# Nanobody substitutions against UPF0235 protein B1H09_00200

The target is UPF0235 protein B1H09_00200, from the FCB group.

Target sequence: MRVKVSPGSSTTEFHSVMDDGCCKIRLKAPPIDGRANKELVRWLSKQFGVSAAGVQIKSGKSSRRKTVKIVSPSVTPSWYHE

Starting nanobody, numbered sequentially along the chain: QVQLQESGGGLVQPGGSLRLSCAASGSIAGADQVGWYRQPPGKQREWVATINDDDDIHYADSVKGRFAISRDNAKNTVYLQMNDLKPEDTAVYYCNADFDDGESWGQGTQVTVSS

Here is the predicted structure of the unmutated complex.
């Protein structure tokens, strides 16, 4: 899945799907690479019912636009389509 | 892309104040967030402050209580009020605006805090 992260939010939440199909996600974390990535992995793992190892940032670790692989999701969140 | 231009930098004594401005060439109301970053001499660029489209504001620990970010969407301008300046605040300050289709960065304004 492709994501665009918006760190520096009061809550971590799904915001919208962008015109190019990227999922916009607000993060309750400062815009510091390691902390924002840790919060993204934590939140997505709960959303898809996987361990932290089941959320893999495949590209864009230092970018707001990232490609994330979800390994063997046990659930699919209501906001995720496809 | 919206273009950003910082101003208001300069030389100031410790304990002094500066107000930075970031003028945008277009609307910043649609930005997911706007913010300030700084690059101290010989160091990597570091985050200073952000304000998002819901007006959530966050600061780096090193500036919390001394700096204040604001924006005026009608003027397409972002501000950084810097108070109680310290020598470690010396850096080139950059404005950033994050849109769905990409980020915009300014060219930077130099802030020097020295006695």
């Amino acid at each position: 899945m492709r994501v665009k992260v918006s760190p520096g939010s009061s809550t971590t939440e799904f915001h919208s799907v962008m015109d190019d199909g990227c999922c916009k996600i607000r993060l309750k974390a400062p815009p510091i690479d390691g902390r924002a990535n840790k919060e993204l992995v934590r939140w997505l793992s709960k959303q898809f019912g996987v361990s932290a190892a089941g959320v893999q940032i495949k590209s864009g670790k230092s970018s707001r636009r990232k490609t994330v692989k979800i390994v063997s999701p046990s659930v699919t969140p209501s906001w995720y389509h496809e | 892309q919206v273009q950003l231009q910082e101003s208001g930098g300069g030389l100031v004594q410790p304990g002094g104040s500066l107000r930075l401005s970031c003028a945008a060439s277009g609307s910043i109301a649609g930005a997911d967030q706007v913010g300030w970053y700084r690059q101290p001499p010989g160091k990597q660029r570091e985050w200073v402050a952000t304000i998002n489209d819901d007006d959530d504001i966050h600061y780096a620990d090193s500036v919390k209580g001394r700096f204040a970010i604001s924006r005026d969407n009608a003027k397409n301008t972002v501000y950084l009020q810097m108070n109680d300046l310290k020598p470690e605040d010396t850096a080139v300050y950059y404005c950033n605006a994050d849109f769905d289709d990409g980020e915009s960065w300014g060219q930077g304004t130099q802030v020097t805090v020295s006695s």

All structures and binding outcomes described here were estimated by computation, and none was measured.

## Mutant 1: D98W

The starting nanobody served as the first parent sequence, the best design so far. Its D98, in CDR3, formed salt bridges with target K4 and R64 and lay against R64. With tryptophan there, predicted affinity was lower. No reliable pose emerged, but losing the charge and adding a large ring may both have contributed.

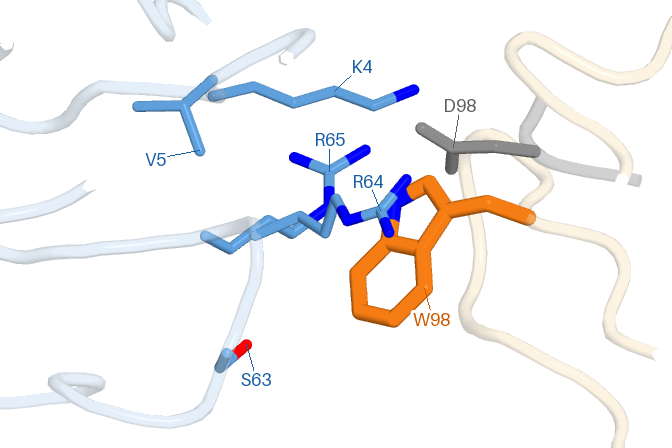
D98W near target K4, R64 and R65, with the old side chain in gray, the new one in orange and target residues in blue. These views use one predicted model apiece and draw its polar contacts as dashes; the discussion ignores those that don't recur across predictions.

## Mutant 2: D98Y

Tyrosine replaced the same aspartate, the partner of target K4 and R64. This mutant was predicted to bind more weakly, and its placement was uncertain. Aromatic rings can stack against arginine, but this site seemed unsuited to a bulky one.

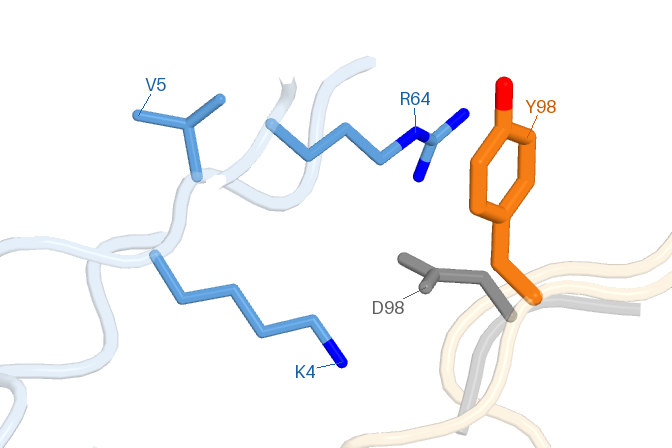
D98Y beside target K4, V5 and R64.

## Mutant 3: D54L

In CDR2, D54 formed a salt bridge with target R26, as did its neighbor D53. The calculation favored leucine at position 54. L54 packed against R26, whose long side chain offers nonpolar surface as well as charge. With D53 available to pair with that charge, packing was probably more useful than another acid. D54L was carried into the parent sequence.

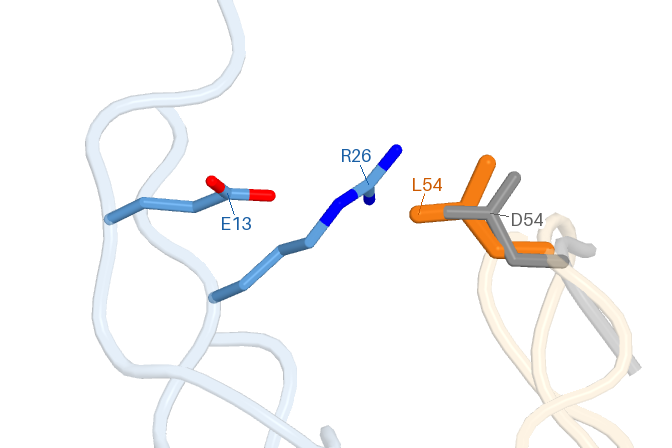
D54L with target E13 and R26.

## Mutant 4: D32S and D53R

Nanobody D32, in CDR1, made salt bridges with target K4 and K24 and rested against K24, while D53 paired with target R26. Changing them to serine and arginine gave much lower predicted affinity, with no dependable pose. Removing acids and adding a positive charge plausibly clashed with this basic surface, though the two effects could not be separated.

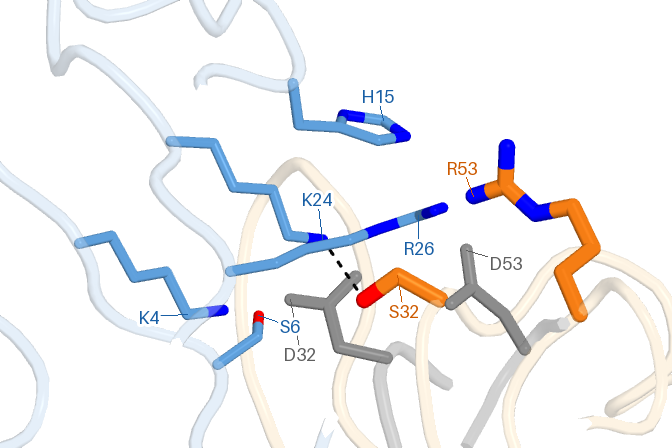
D32S and D53R near target K4, K24 and R26.

## Mutant 5: D53S and E103R

This mutant replaced D53, the partner of target R26, and E103, a CDR3 residue salt-bridged to target R64. It was strongly disfavored by the calculation and could not be placed with confidence. Either the lost salt bridges or repulsion between R103 and the target's arginine could have been responsible.

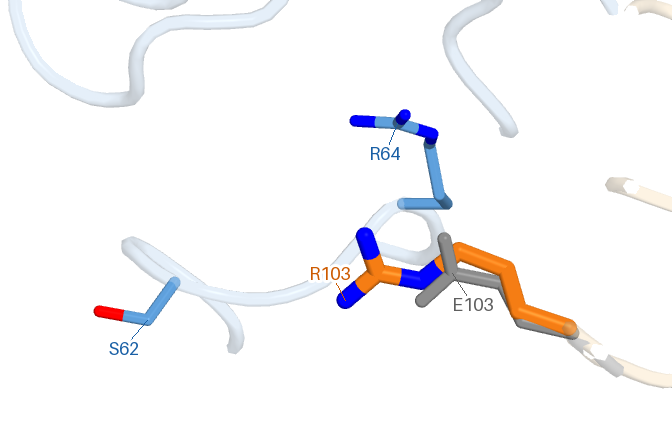
E103R beside target S62 and R64.

## Mutant 6: L54Y and D98R

L54, which lay against target R26, became tyrosine, and D98, paired with target K4 and R64, became arginine. The mutant was predicted to bind far more weakly and had no convincing pose. A long, positive side chain facing lysine and arginine was a likely liability, but the tyrosine's share remained unknown.

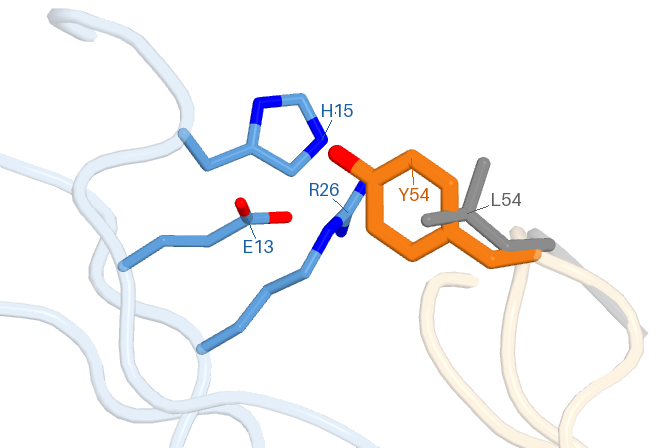
L54Y laid onto the earlier design's pose, with target E13, H15 and R26.

## Mutant 7: D56N

D56, in CDR2, touched target S10 and hydrogen-bonded to both its side chain and its backbone. Substituting asparagine lowered predicted affinity sharply and left the pose unresolved. Because the two residues are nearly the same size, the result suggested a need for the carboxylate, a stronger hydrogen-bond acceptor than an amide.

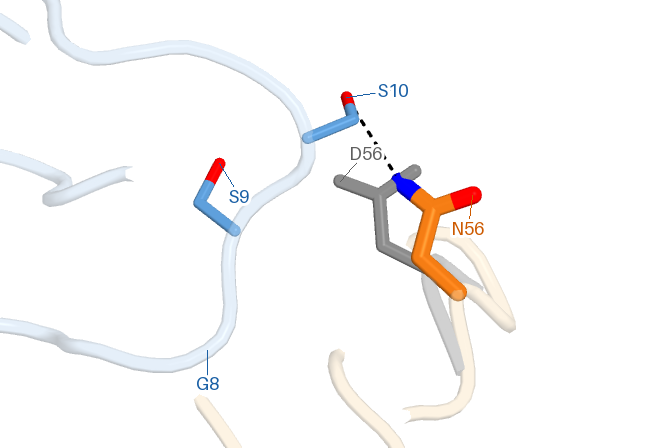
D56N beside target G8, S9 and S10.

## Mutant 8: D56F and F99L

Here phenylalanine replaced D56, with its hydrogen bonds to target S10, and leucine replaced F99, a CDR3 residue that only grazed target K4. The calculation heavily disfavored the pair and found no reliable arrangement. Phenylalanine cannot reproduce the aspartate's hydrogen bonds, which may have been enough, although F99L was not tested alone.

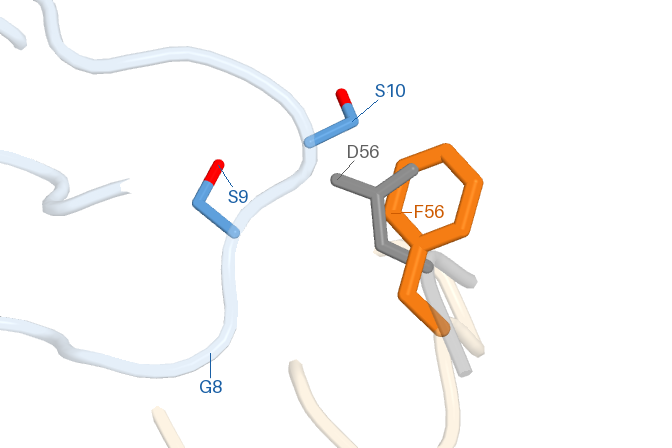
D56F beside target G8, S9 and S10.

## Mutant 9: D32R

D32, the salt-bridge partner of target K4 and K24, became arginine. Predicted affinity fell steeply, and no trustworthy pose was found. Reversing the charge probably turned attraction to those lysines into repulsion.

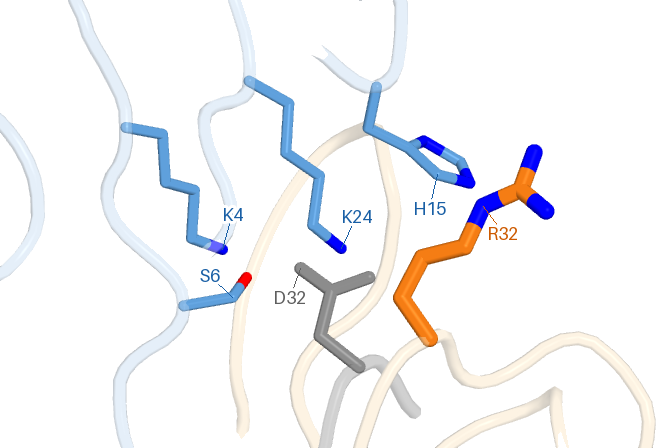
D32R among target K4, S6, H15 and K24.

## Mutant 10: D100V and E103Q

In CDR3, D100 touched target M18, formed a salt bridge with K24 and hydrogen-bonded through its backbone to R65. E103 paired with target R64. With valine and glutamine in their places, the nanobody was predicted to bind much more weakly, and its position was uncertain. The loop's negative charge seemed to matter, but the loss could not be assigned to either residue.

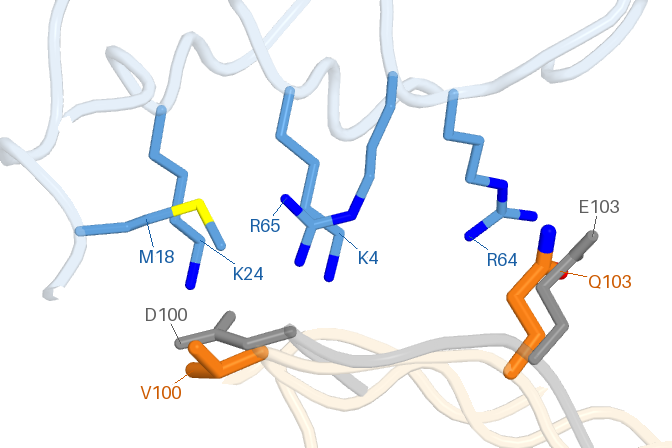
D100V and E103Q with target K4, M18, K24, R64 and R65.

## Mutant 11: H58L and D98S

H58, in CDR2, lay against target G8 and S9 and hydrogen-bonded to the G8 backbone. It became leucine, while D98, paired with target K4 and R64, became serine. Predicted affinity was higher.

L58 packed against G8, S98 hydrogen-bonded to R64, and the pose shifted. Nanobody D32 exchanged its salt bridge to target K24 for one to R64, and nanobody N52 gained a hydrogen bond to the target's P7 backbone. D53 lost its salt bridge to target R26, and D56 its hydrogen bond to the S10 side chain.

Position 98 could therefore do without its charge, perhaps because serine was small and polar and D32 took over the pairing with R64. Neither substitution could be credited alone, and both entered the parent sequence.

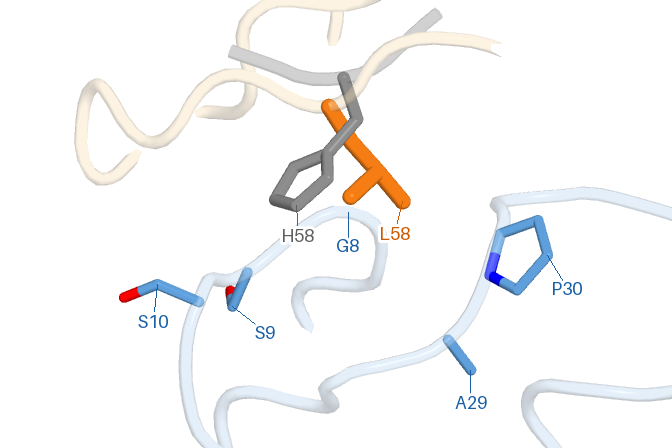
H58L with target G8, S9, S10, A29 and P30.

## Mutant 12: L58F and S98D

L58, resting on target G8, became phenylalanine, and S98, hydrogen-bonded to target R64, reverted to aspartate. Predicted affinity was essentially unchanged, so the parent sequence was kept.

F58 contacted G8 and S9, and D98 regained its salt bridges with K4 and R64. The pose shifted again, with nanobody D32 returning from target R64 to K24. The two arrangements looked comparable. Since this mutant differed from the previous parent sequence only by H58F, it also hinted that a nonpolar residue suited position 58 better than histidine.

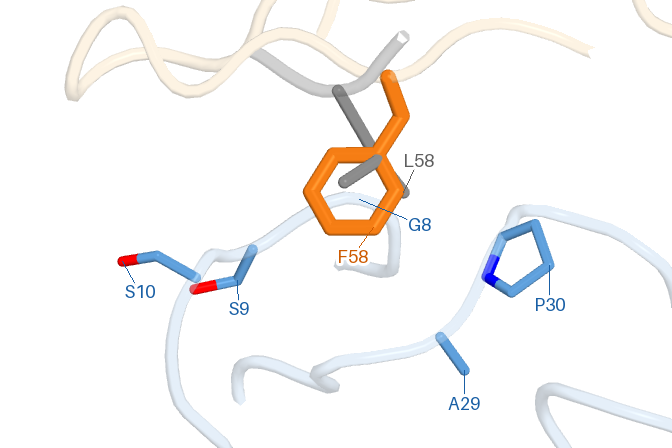
L58F with target G8, S9, S10, A29 and P30.

## Mutant 13: D56N and L58H

In the current parent sequence, D56 touched and hydrogen-bonded to target S9, bonded to the S10 backbone and formed a salt bridge with R26. L58 lay against target G8. Installing asparagine and histidine was strongly disfavored by the calculation, and no clear pose remained. Neutralizing D56 was a plausible cause, though the histidine may have added to the loss.

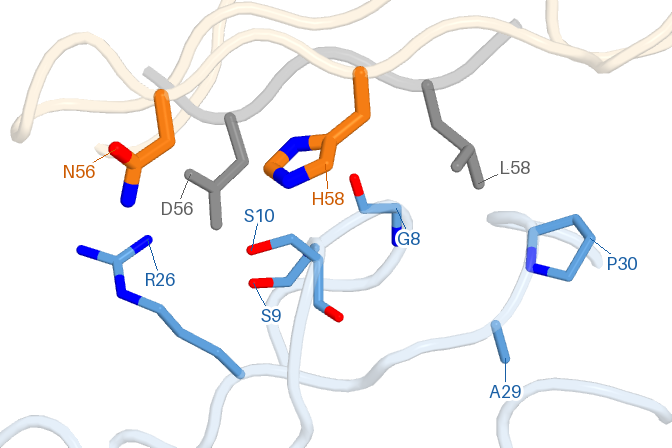
D56N and L58H near target G8, S9, S10 and R26.

## Mutant 14: D56N

This mutant changed only D56, with its links to target S9, S10 and R26, and kept L58. Predicted affinity was far lower, again without a reliable pose. D56N alone was thus enough for a large predicted loss in both parent sequences where it was tried, probably because an amide could not match the charged group's interactions.

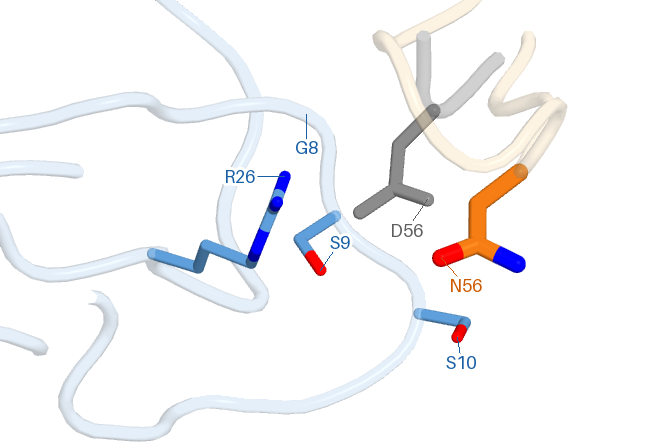
D56N with target G8, S9, S10 and R26.

## Mutant 15: D32Y

D32 now formed salt bridges with target K4 and R64 and packed against R64. The tyrosine mutant was predicted to bind much more weakly and could not be positioned reliably. With position 98 neutral, an acid here may have been especially important for balancing those basic residues.

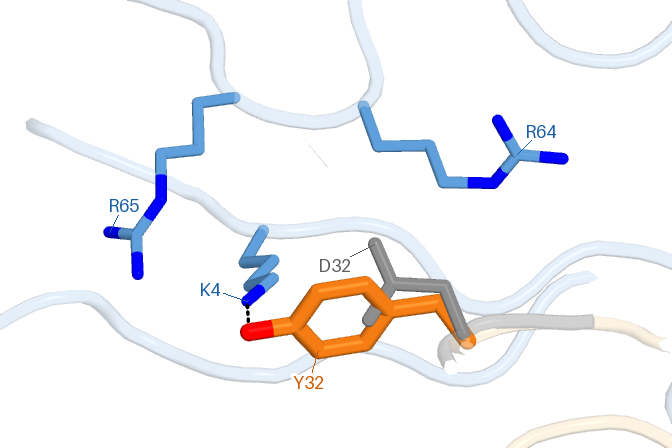
D32Y near target K4, R64 and R65.

## Mutant 16: G30S and D56N

G30, in CDR1, had no consistent contact with the target, whereas D56 engaged target S9, S10 and R26. Replacing them with serine and asparagine caused a large drop in predicted affinity and left the pose in doubt. This resembled D56N alone, so G30S offered no evident rescue, and its own effect was unclear.

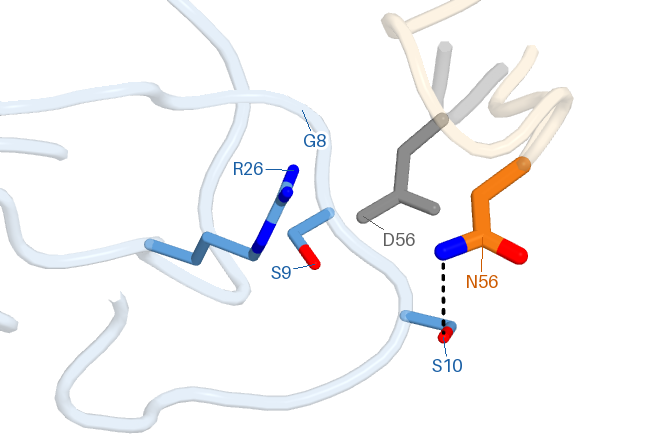
D56N next to target G8, S9, S10 and R26.

## Mutant 17: D32E and L54M

D32, paired with target K4 and R64, was lengthened to glutamate. L54, which by now packed against target S6, H15, K24 and R26, became methionine. The calculation disfavored this mutant.

E32 kept both salt bridges, added one to K24 and hydrogen-bonded to S6, but M54 touched only R26. Nanobody N52 and D53 lost hydrogen bonds to target S6, P7 and S9, while gaining links to G8 and R26, respectively. Reduced packing at position 54 or the rearranged CDR2 may have outweighed the glutamate's extra contacts, but neither substitution was isolated.

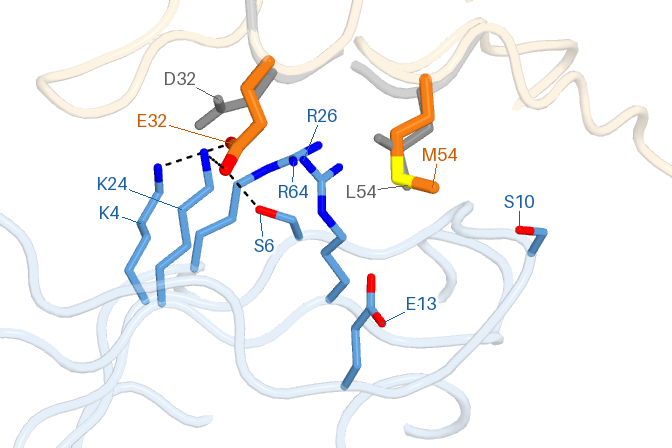
D32E and L54M, with the old binder laid onto the new pose, near target K4, S6, K24, R26 and R64.

## Mutant 18: L58M

L58, whose only packing partner was target G8, became methionine. This mutant was predicted to bind more tightly. M58 kept the G8 contact and also reached target A29 and P30. Its flexible, unbranched side chain probably let it span the two target loops and cover more nonpolar surface. The substitution was retained.

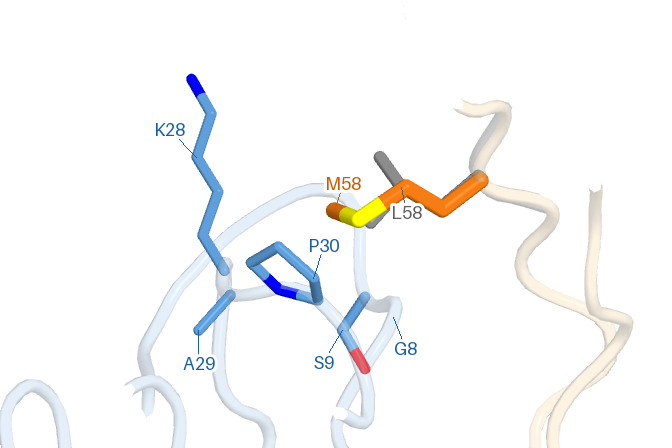
L58M with target G8, S9, K28, A29 and P30.

## The resulting nanobody

The best design carried D54L, H58M and D98S relative to the start. Its predicted affinity was far higher than the starting nanobody's, and its modelled interface was moderately confident.

Final sequence: QVQLQESGGGLVQPGGSLRLSCAASGSIAGADQVGWYRQPPGKQREWVATINDLDDIMYADSVKGRFAISRDNAKNTVYLQMNDLKPEDTAVYYCNASFDDGESWGQGTQVTVSS

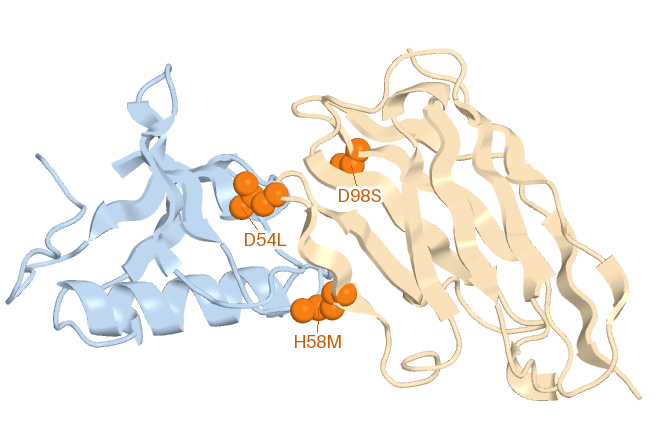
The final complex, with the target in pale blue, the nanobody in pale orange and side chains that differ from the start as orange spheres.

## What this target wants from a binder

The predictions favored acids facing the target's basic residues. In the final model, nanobody D32 paired with target K4 and R64, and D56 paired with target R26 while hydrogen-bonding to S9 and S10. These two aspartates had the clearest support from single substitutions. Nanobody D53 met target K24 and D100 met K4 and R65, but these, like E103, were changed only in disfavored double mutants.

Nonpolar side chains were favored at two nanobody positions: leucine at 54, against target H15, K24 and R26, and methionine at 58, against target G8, A29 and P30. Nanobody W47, Q33 and T50 covered the target's P30–P31 stretch, and N52 hydrogen-bonded to target P7 and S9, though none of these was varied. Position 98, facing target R64, suited a small polar residue, either serine or aspartate depending on the accompanying changes.

The calculations argued against bulky aromatics at nanobody positions 32 and 98, against neutralizing D56 even with asparagine, and against introducing arginine opposite this positively charged surface.